# Exploring a minibinder for a nitrite reductase small subunit

The target is the small subunit of an assimilatory nitrite reductase (NAD(P)H) from an unclassified Candidatus Hydrogenedentes organism, and may represent just one domain of that protein.

Target sequence: MQGKMIKAAKVSDFENRCVRSVRILGRHVAIIKNPDGSFRAMEGGCKHQNADLTTGKVSNGIVTCSWHGWQYDIESGACVQGGSASLRPYACRVEGDDILISLQPVDPDASSSSFVPFE

Starting binder, 70 residues: SNKEMLKQEIEVLRELYREYRAKGTFSKDNLVLMKEITHYLARSKDLSERDLREVRMYQRVAEEWERRNQ

Predicted complex (target, then binder):
């Protein structure tokens, strides 16, 4: 298995929800079930001071950090208000009922080139 | 669960150590990852004393390698 990955959650855990937060090496990681049933993972800690973004309010696909109001596009990870640093993706793969996630965020340019631009 | 996550994090350290022993070196990425994992786990309140000793051994290996190869 290239790259180090761990079992972070179960597919069956998302029958009644589309977002879960886990801790990997003490970092907040958000696991998201897309409408098509596929999974992805991204940094779940605010780039300002590492607040858990899953406790923030979501409106129109934008999460607002509960501490100082930095805002992020949930689809792209882009910081749309506050700073310029984006939430990076984690590598995410499903094997049976297991959701596997890398231990470190991935470089969007190296593994994913399709970040949606801001408006 | 937290216990299951901690076990997996320790198993990653074991994998990194095996790679180090097999290749005689740390890649930059593996060294960064080993240092991050050992730093986090060495502060854990949830690991047994035996596991903490194993984690600290890996920490020393990574730190000694870094000092020799900086």
């Amino acid at each position: 298995m290239q790259g180090k990955m761990i079992k972070a959650a179960k597919v069956s855990d998302f029958e009644n929800r589309c977002v879960r937060s886990v801790r990997i090496l003490g970092r907040h990681v958000a696991i998201i079930k897309n409408p098509d049933g596929s999974f992805r993972a991204m940094e779940g800690g605010c780039k300002h001071q590492n607040a858990d973004l899953t406790t923030g309010k979501v409106s129109n696909g934008i999460v607002t950090c509960s501490w100082h109001g930095w805002q992020y596009d949930i689809e792209s990870g882009a910081c749309v208000q506050g700073g310029s640093a984006s939430l990076r993706p984690y590598a995410c793969r499903v094997e049976g009922d297991d959701i596997l996630i890398s231990l470190q965020p991935v470089d969007p340019d190296a593994s994913s080139s399709s970040f949606v631009p801001f408006e | 669960s937290n216990k299951e996550m901690l076990k997996q994090e320790i198993e990653v350290l074991r994998e990194l150590y095996r790679e180090y022993r097999a290749k005689g070196t740390f890649s930059k990425d593996n060294l960064v990852l080993m240092k991050e994992i050992t730093h986090y786990l060495a502060r854990s309140k949830d690991l047994s004393e035996r596991d903490l000793r194993e984690v600290r051994m890996y920490q020393r290996v990574a730190e000694e390698w870094e000092r020799r190869n900086q």

The site spans the target's Gly3 to Lys7, Arg23 to Arg27, Leu103 and Gln104, a surface of strands and loops that mixes hydrophobic and positively charged side chains. The binder faces it with helices 1 and 2.

All structures and binding outcomes here are computed estimates, and none has been measured. Each design makes replacements in the reference, the leading binder at that point, and is compared with it.

## Design 1: glutamine 8 to isoleucine

Does isoleucine here sacrifice predicted binding strength?

Result: Yes, predicted strength is sacrificed. In the reference, helix 1's Gln8 rests against target Ile6 and Lys7 and hydrogen-bonds to the Lys7 backbone. Isoleucine's side chain cannot make that bond, which may explain the loss, though the variant's placement is uncertain.

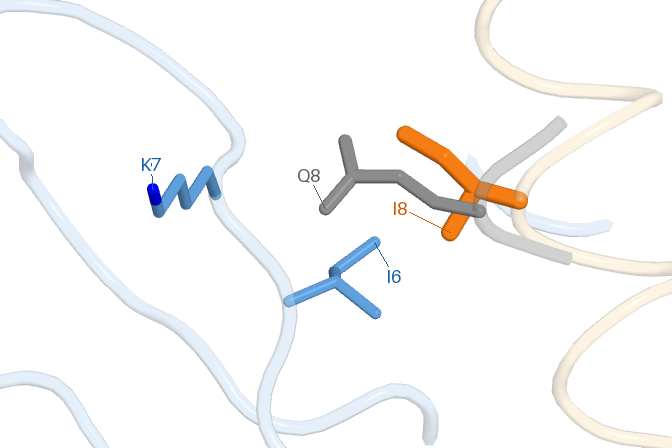
Glutamine 8 to isoleucine beside target Ile6 and Lys7, with the old side chain gray, the new one orange and target residues blue. Dashes in these pictures mark polar contacts in a single prediction; only those that persist from model to model count as bonds in the text.

## Design 2: leucine 33 to glutamine, glutamate 36 to serine

Do these replacements affect how the binder is predicted to bind the target?

Result: They seem to: predicted binding weakens greatly. On helix 2, Leu33 lies against target Lys4 and Gln104, while Glu36 forms a salt bridge with target Arg27 and a hydrogen bond with Gln104. No reliable complex emerges, and losing either the hydrophobic surface or the charge could be responsible.

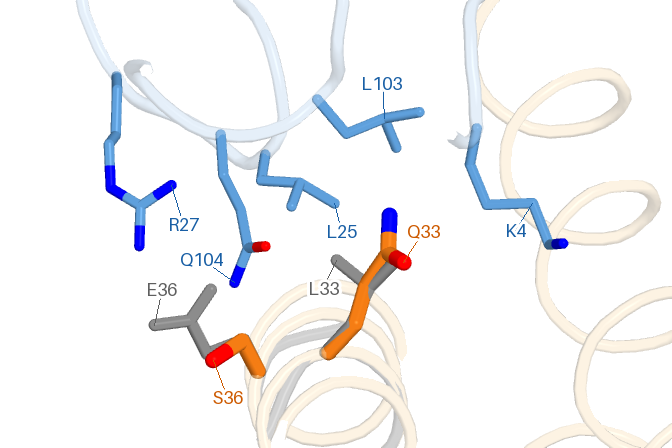
Leucine 33 to glutamine and glutamate 36 to serine, overlaid on the reference near target Lys4, Arg27 and Gln104.

## Design 3: glutamate 15 to aspartate, leucine 33 to phenylalanine

Would this variant be expected to bind less well than the reference?

Result: Yes, weaker binding is expected. Helix 1's Glu15 only grazes target Lys4, whereas Asp15 forms a salt bridge with it. Phe33 keeps target Gln104 but trades Lys4 for Met1. The ring may fit less well than leucine, although neither change is isolated.

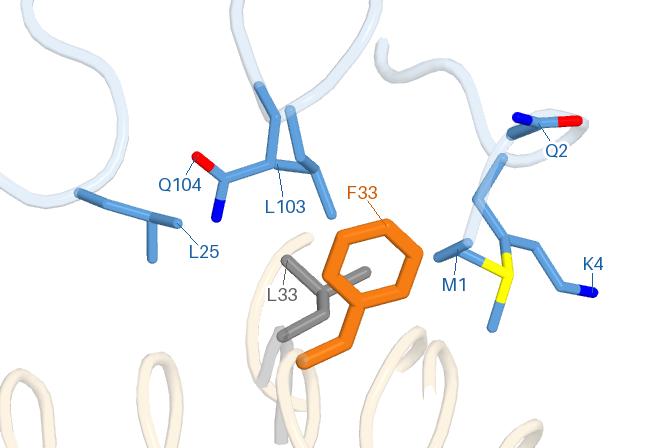
Leucine 33 to phenylalanine near target Met1, Lys4 and Gln104.

## Design 4: leucine 16 to lysine, glutamate 19 to aspartate, valine 32 to alanine, leucine 33 to valine

Does this combination sacrifice predicted binding strength?

Result: Yes, by a large margin. The binder's Leu16, Glu19 and Leu33 surround target Lys4, with Glu19 supplying a salt bridge, while Val32 skims target Gln104. The variant cannot be placed reliably. Lys16 may repel Lys4, and the shorter side chains may leave gaps.

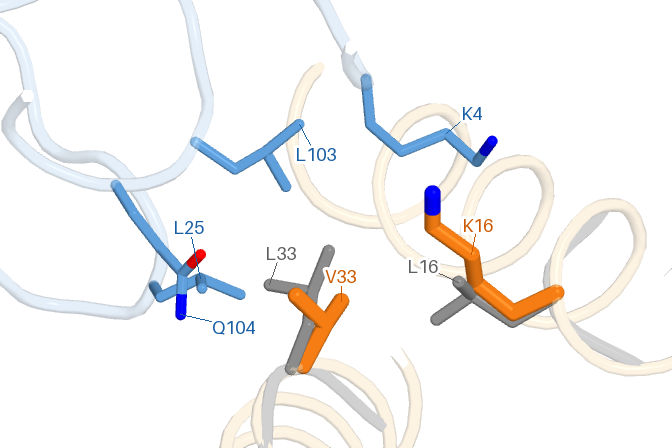
Leucine 33 to valine and leucine 16 to lysine, overlaid on the reference near target Lys4 and Gln104.

## Design 5: glutamate 9 to aspartate, leucine 16 to glutamine, leucine 33 to isoleucine, tyrosine 40 to arginine

Do these replacements affect modelled binding?

Result: They seem to: modelled binding is much weaker. The binder's Glu9 hydrogen-bonds to the backbone of target Leu25, and Tyr40 covers target Leu25 and Gly26. Both leucines beside target Lys4 change too, so the whole site is disturbed. With no trustworthy arrangement to inspect, the cause stays open.

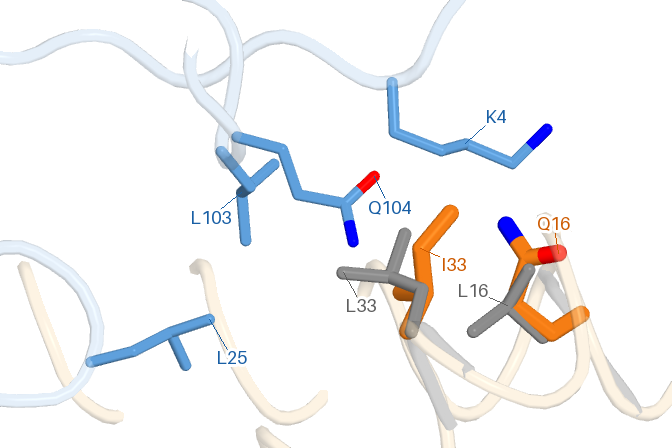
Leucine 33 to isoleucine and leucine 16 to glutamine, overlaid on the reference near target Lys4 and Gln104.

## Design 6: valine 12 to alanine

Would the Ala12 variant be expected to bind less well?

Result: Yes, far weaker binding is predicted. Helix 1's Val12 nestles against target Lys4 and Leu103. Alanine lacks valine's branching methyl groups and probably leaves that space underfilled, though the variant has no dependable placement.

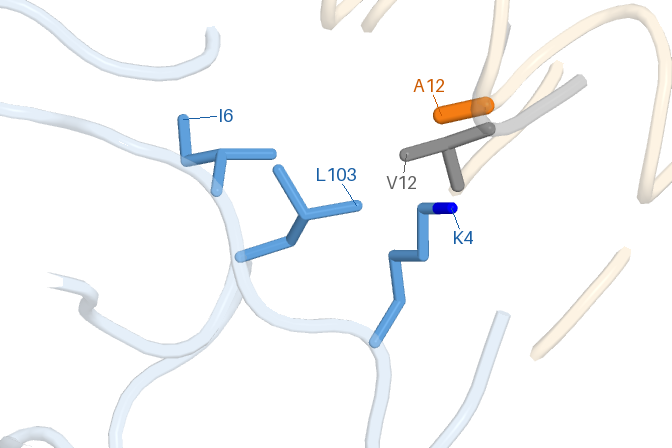
Valine 12 to alanine near target Lys4, Ile6 and Leu103.

## Design 7: glutamate 9 to lysine, glutamate 15 to tyrosine, glutamate 19 to methionine, leucine 33 to glutamate

Does this set sacrifice predicted binding strength?

Result: Yes, heavily. It removes the binder's acids near target Lys4, reverses the charge beside target Leu25 and puts a charge where Leu33 offers hydrophobic contact. Any of these could matter, and the modelled complex is too uncertain to separate them.

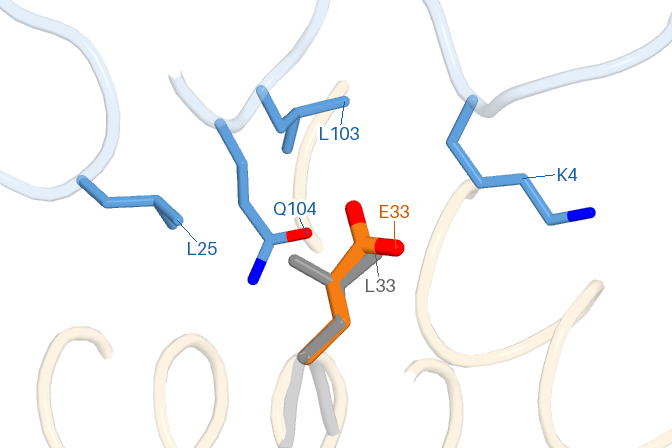
Leucine 33 to glutamate, overlaid on the reference near target Lys4, Leu103 and Gln104.

## Design 8: valine 12 to threonine, glutamate 15 to glutamine, glutamate 19 to asparagine, glutamate 36 to arginine

Do these changes affect predicted binding?

Result: They seem to: predicted binding falls sharply, and no convincing complex forms. Thr12 brings a hydroxyl to a hydrophobic contact, Gln15 and Asn19 offer target Lys4 no charge, and Arg36 would face target Arg27. Poorer charge matching is a plausible contributor.

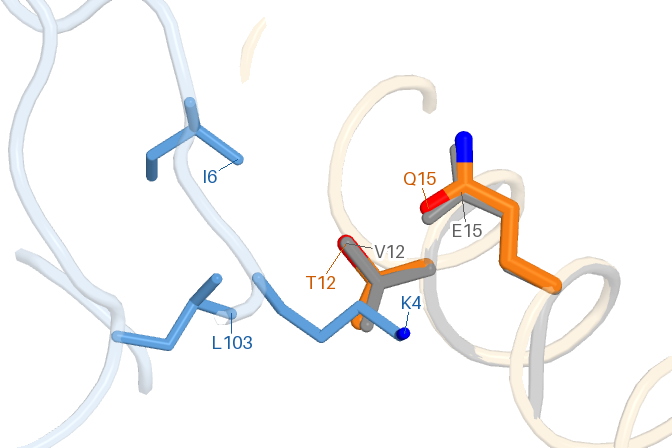
Valine 12 to threonine and glutamate 15 to glutamine, overlaid on the reference near target Lys4 and Leu103.

## Design 9: glutamate 9 to arginine, leucine 33 to methionine, glutamate 36 to arginine, tyrosine 40 to histidine

Is this variant predicted to bind less well?

Result: Yes, much weaker binding is predicted. Arginines displace the acids that meet target Leu25 and Arg27, while Met33 and His40 reshape helix 2's contact surface. Added positive charge may suit this basic site poorly, but the variant's position is unreliable.

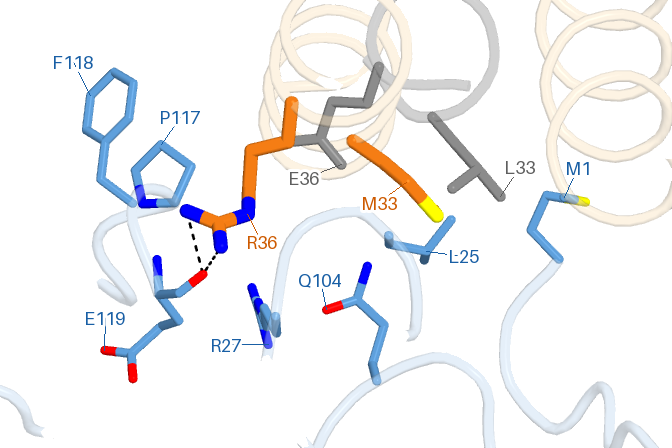
Glutamate 36 to arginine and leucine 33 to methionine near target Leu25, Arg27 and Gln104.

## Design 10: leucine 16 to isoleucine, valine 32 to isoleucine, leucine 33 to phenylalanine, isoleucine 37 to valine

Do these hydrophobic exchanges sacrifice predicted binding strength?

Result: Yes, predicted strength drops. The original residues meet target Lys4, Gln104 and, through Ile37, Leu25. The new contacts cannot be established, but every replacement stays nonpolar, suggesting that shape matters as well as hydrophobicity.

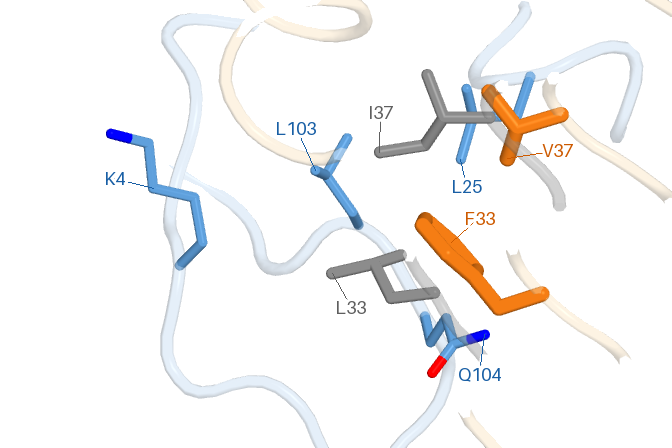
Leucine 33 to phenylalanine and isoleucine 37 to valine near target Lys4, Leu25 and Gln104.

## Design 11: glutamate 19 to aspartate

Does shortening this acid affect predicted binding?

Result: It doesn't appear to: predicted binding is about level, and the reference stays. Asp19 loses the salt bridge to target Lys4, a contact that therefore looks dispensable. Elsewhere, the binder's Tyr40 gains target Arg23, while its Met5, Val12 and Glu36 lose contacts with target Ile6, Lys4 and Gln104, respectively.

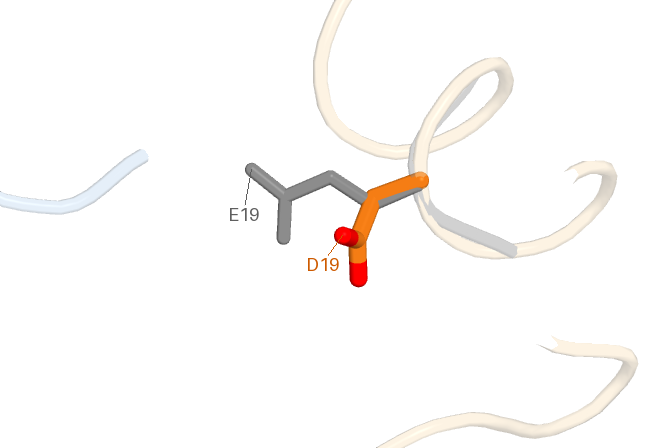
Glutamate 19 to aspartate, with the old binder overlaid on the new pose and no target residue near enough to draw.

## Design 12: methionine 5 to glycine, glutamate 36 to lysine

Would a binder with this pair be expected to bind less well?

Result: Yes, far weaker binding is expected, with no credible docking. Gly5 removes the side chain touching target Ile6 and may loosen helix 1. Lys36 turns an attraction to target Arg27 into a likely repulsion. Either could account for the decline.

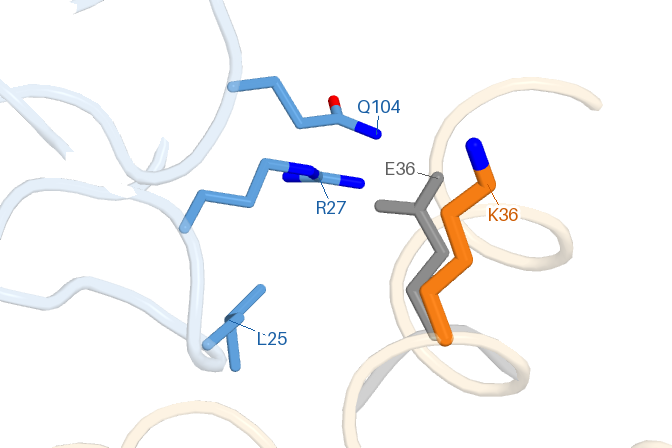
Glutamate 36 to lysine, overlaid on the reference near target Leu25, Arg27 and Gln104.

## Design 13: glutamate 11 to arginine, tyrosine 40 to serine

Does this pair sacrifice predicted binding strength?

Result: No, predicted strength improves, and this design becomes the reference. Neither residue at helix 1's position 11 holds a lasting target contact, and Ser40 only brushes target Arg23 and Gly26. The binder's Asp29 gains a backbone hydrogen bond with target Gln104, and Leu33 reaches target Leu103, while the same Met5, Val12 and Glu36 contacts lapse as in design 11. These contacts do not clearly explain the gain.

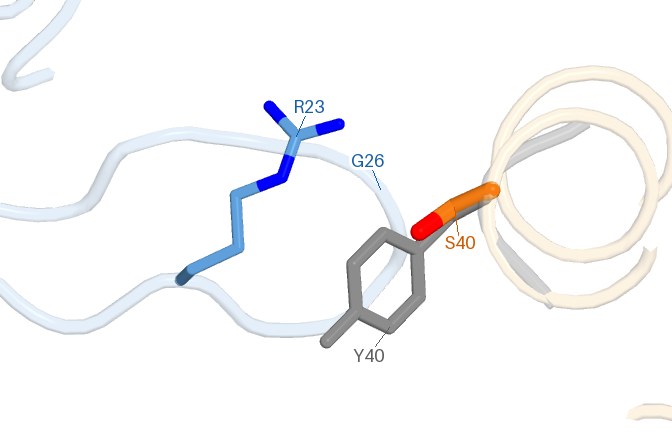
Tyrosine 40 to serine near target Arg23 and Gly26, with the old binder overlaid on the new pose.

## Design 14: glutamine 8 to phenylalanine, aspartate 29 to serine, leucine 33 to asparagine, glutamate 36 to proline

Do these replacements affect computed binding?

Result: They seem to: predicted binding weakens greatly, leaving the complex ill-defined. The original residues engage target Lys7, Gln104, Leu103 and Arg27, respectively. Phe8 cannot copy glutamine's hydrogen bond, Asn33 is polar, and Pro36 removes the acid and may kink helix 2.

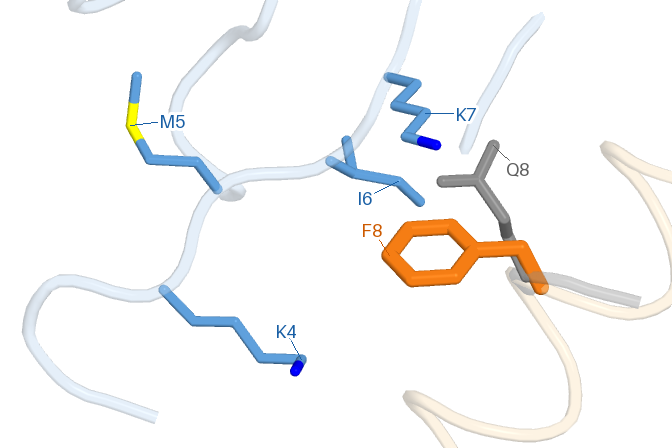
Glutamine 8 to phenylalanine, overlaid on the reference near target Ile6 and Lys7.

## Design 15: glutamate 15 to glutamine, glutamate 19 to phenylalanine

Is this variant expected to bind less well?

Result: Yes, much weaker binding is predicted. In this reference, Glu15 makes the salt bridge to target Lys4, and Glu19 hydrogen-bonds to the backbone of target Met1. Gln15 retains only contact with Met1, and Phe19 finds no stable partner. Lys4 may need an acid nearby, even if its position can vary.

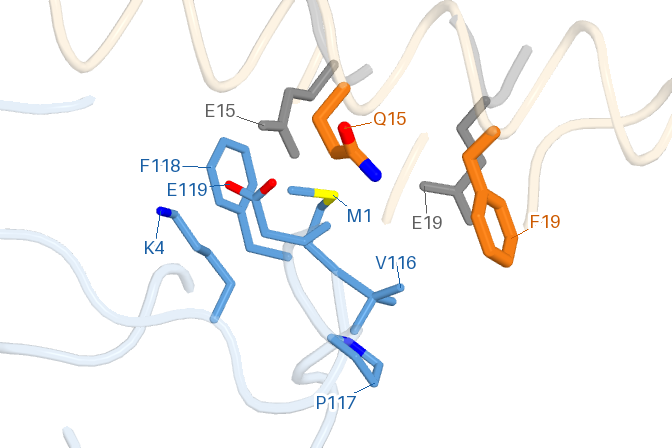
Glutamate 15 to glutamine and glutamate 19 to phenylalanine near target Met1 and Lys4.

## Design 16: glutamate 36 to aspartate

Does the shorter acid sacrifice predicted binding strength?

Result: No, predicted strength improves, and Asp36 joins the reference. It keeps the salt bridge to target Arg27 and adds contact with target Gly26. The binder's Val12 gains target Leu25 as Leu33 loses target Leu103. The shorter side chain may let helix 2 settle more snugly against this loop.

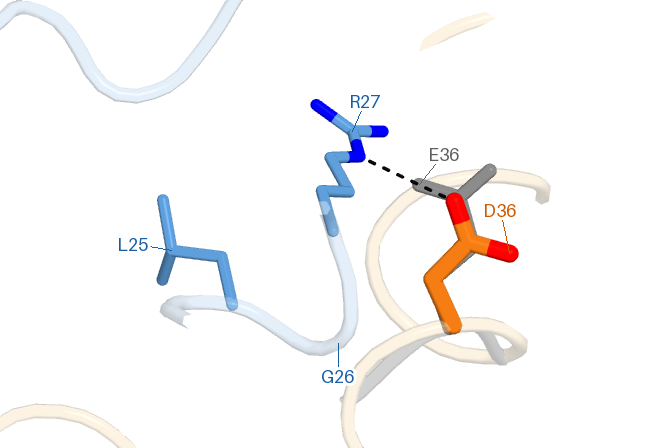
Glutamate 36 to aspartate near target Leu25, Gly26 and Arg27.

## Design 17: glutamate 9 to tyrosine

Does tyrosine here affect predicted binding?

Result: It seems to: predicted binding weakens greatly. The binder's Glu9 lies against target Leu25 and hydrogen-bonds to its backbone. The ring may be hard to accommodate in this particular reference, but the variant's placement is too doubtful to show why.

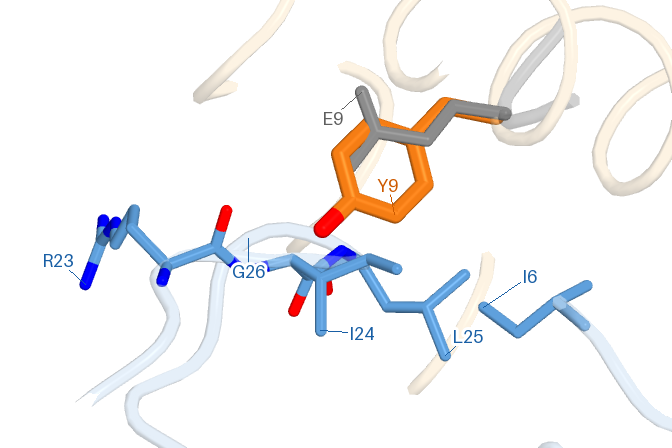
Glutamate 9 to tyrosine, overlaid on the reference near target Ile24, Leu25 and Gly26.

## Design 18: glutamate 9 to tyrosine, phenylalanine 26 to leucine, valine 32 to serine, serine 40 to tyrosine

Would this variant be expected to bind less well?

Result: No, better binding is expected, and it becomes the reference. The binder shifts, and Tyr9 preserves glutamate's hydrogen bond and contact with target Leu25 while also reaching target Leu103. Ser32 hydrogen-bonds to target Gln104, where valine merely skirted target Arg27. The restored Tyr40 covers target Leu25 and Gly26 again. The binder's loop position 26 stays off the interface.

The binder's Met5 and Gln8 now touch target Ile6, and Arg11 hydrogen-bonds to the backbone of target Met5. Binder Glu4, Met5 and Val12 let go of target Lys7, Ile24 and Leu25, respectively. Since Tyr9 alone fares badly, its fit apparently depends on its companions, and no single replacement can take the credit.

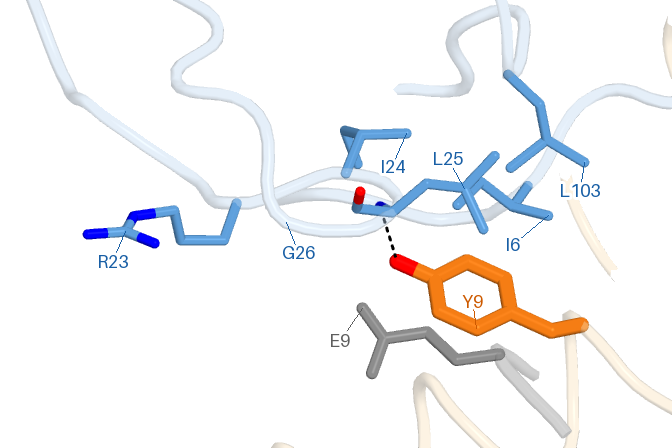
Glutamate 9 to tyrosine near target Ile6, Leu25 and Leu103.

## What does this target want from a binder?

Design 18 is the best overall, with a confidently modelled interface and far better predicted binding than the start. It carries Tyr9, Arg11, Leu26, Ser32 and Asp36, with position 40 back at tyrosine.

Final sequence: SNKEMLKQYIRVLRELYREYRAKGTLSKDNLSLMKDITHYLARSKDLSERDLREVRMYQRVAEEWERRNQ

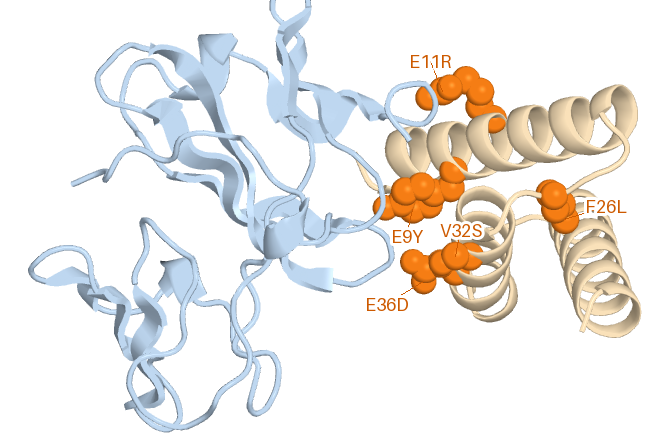
The final complex, with the target pale blue, the binder pale orange and side chains differing from the start as orange spheres.

The predictions favor a closely fitted hydrophobic center, with the binder's Val12, Leu16, Leu33 and Ile37 covering target Lys4, Leu25 and Leu103. Val12 has the most direct support. Every design replacing Leu33 fares worse, though it never changes alone.

Around that center, they favor hydrogen-bonding side chains: Gln8 for the target's Lys7 backbone, glutamate or a suitably accompanied tyrosine at position 9 for its Leu25 backbone, and, in the final setting, Ser32 for its Gln104. They also favor an acid at binder position 36 facing target Arg27, preferably aspartate, and an acid at 15 or 19 near target Lys4. Position 40 accepts tyrosine or serine, depending on context.

The predictions argue against shrinking Val12, making position 8 hydrophobic or introducing Tyr9 alone. Less directly, from combined replacements, they disfavor removing both acids near target Lys4 or placing positive charge opposite target Arg27.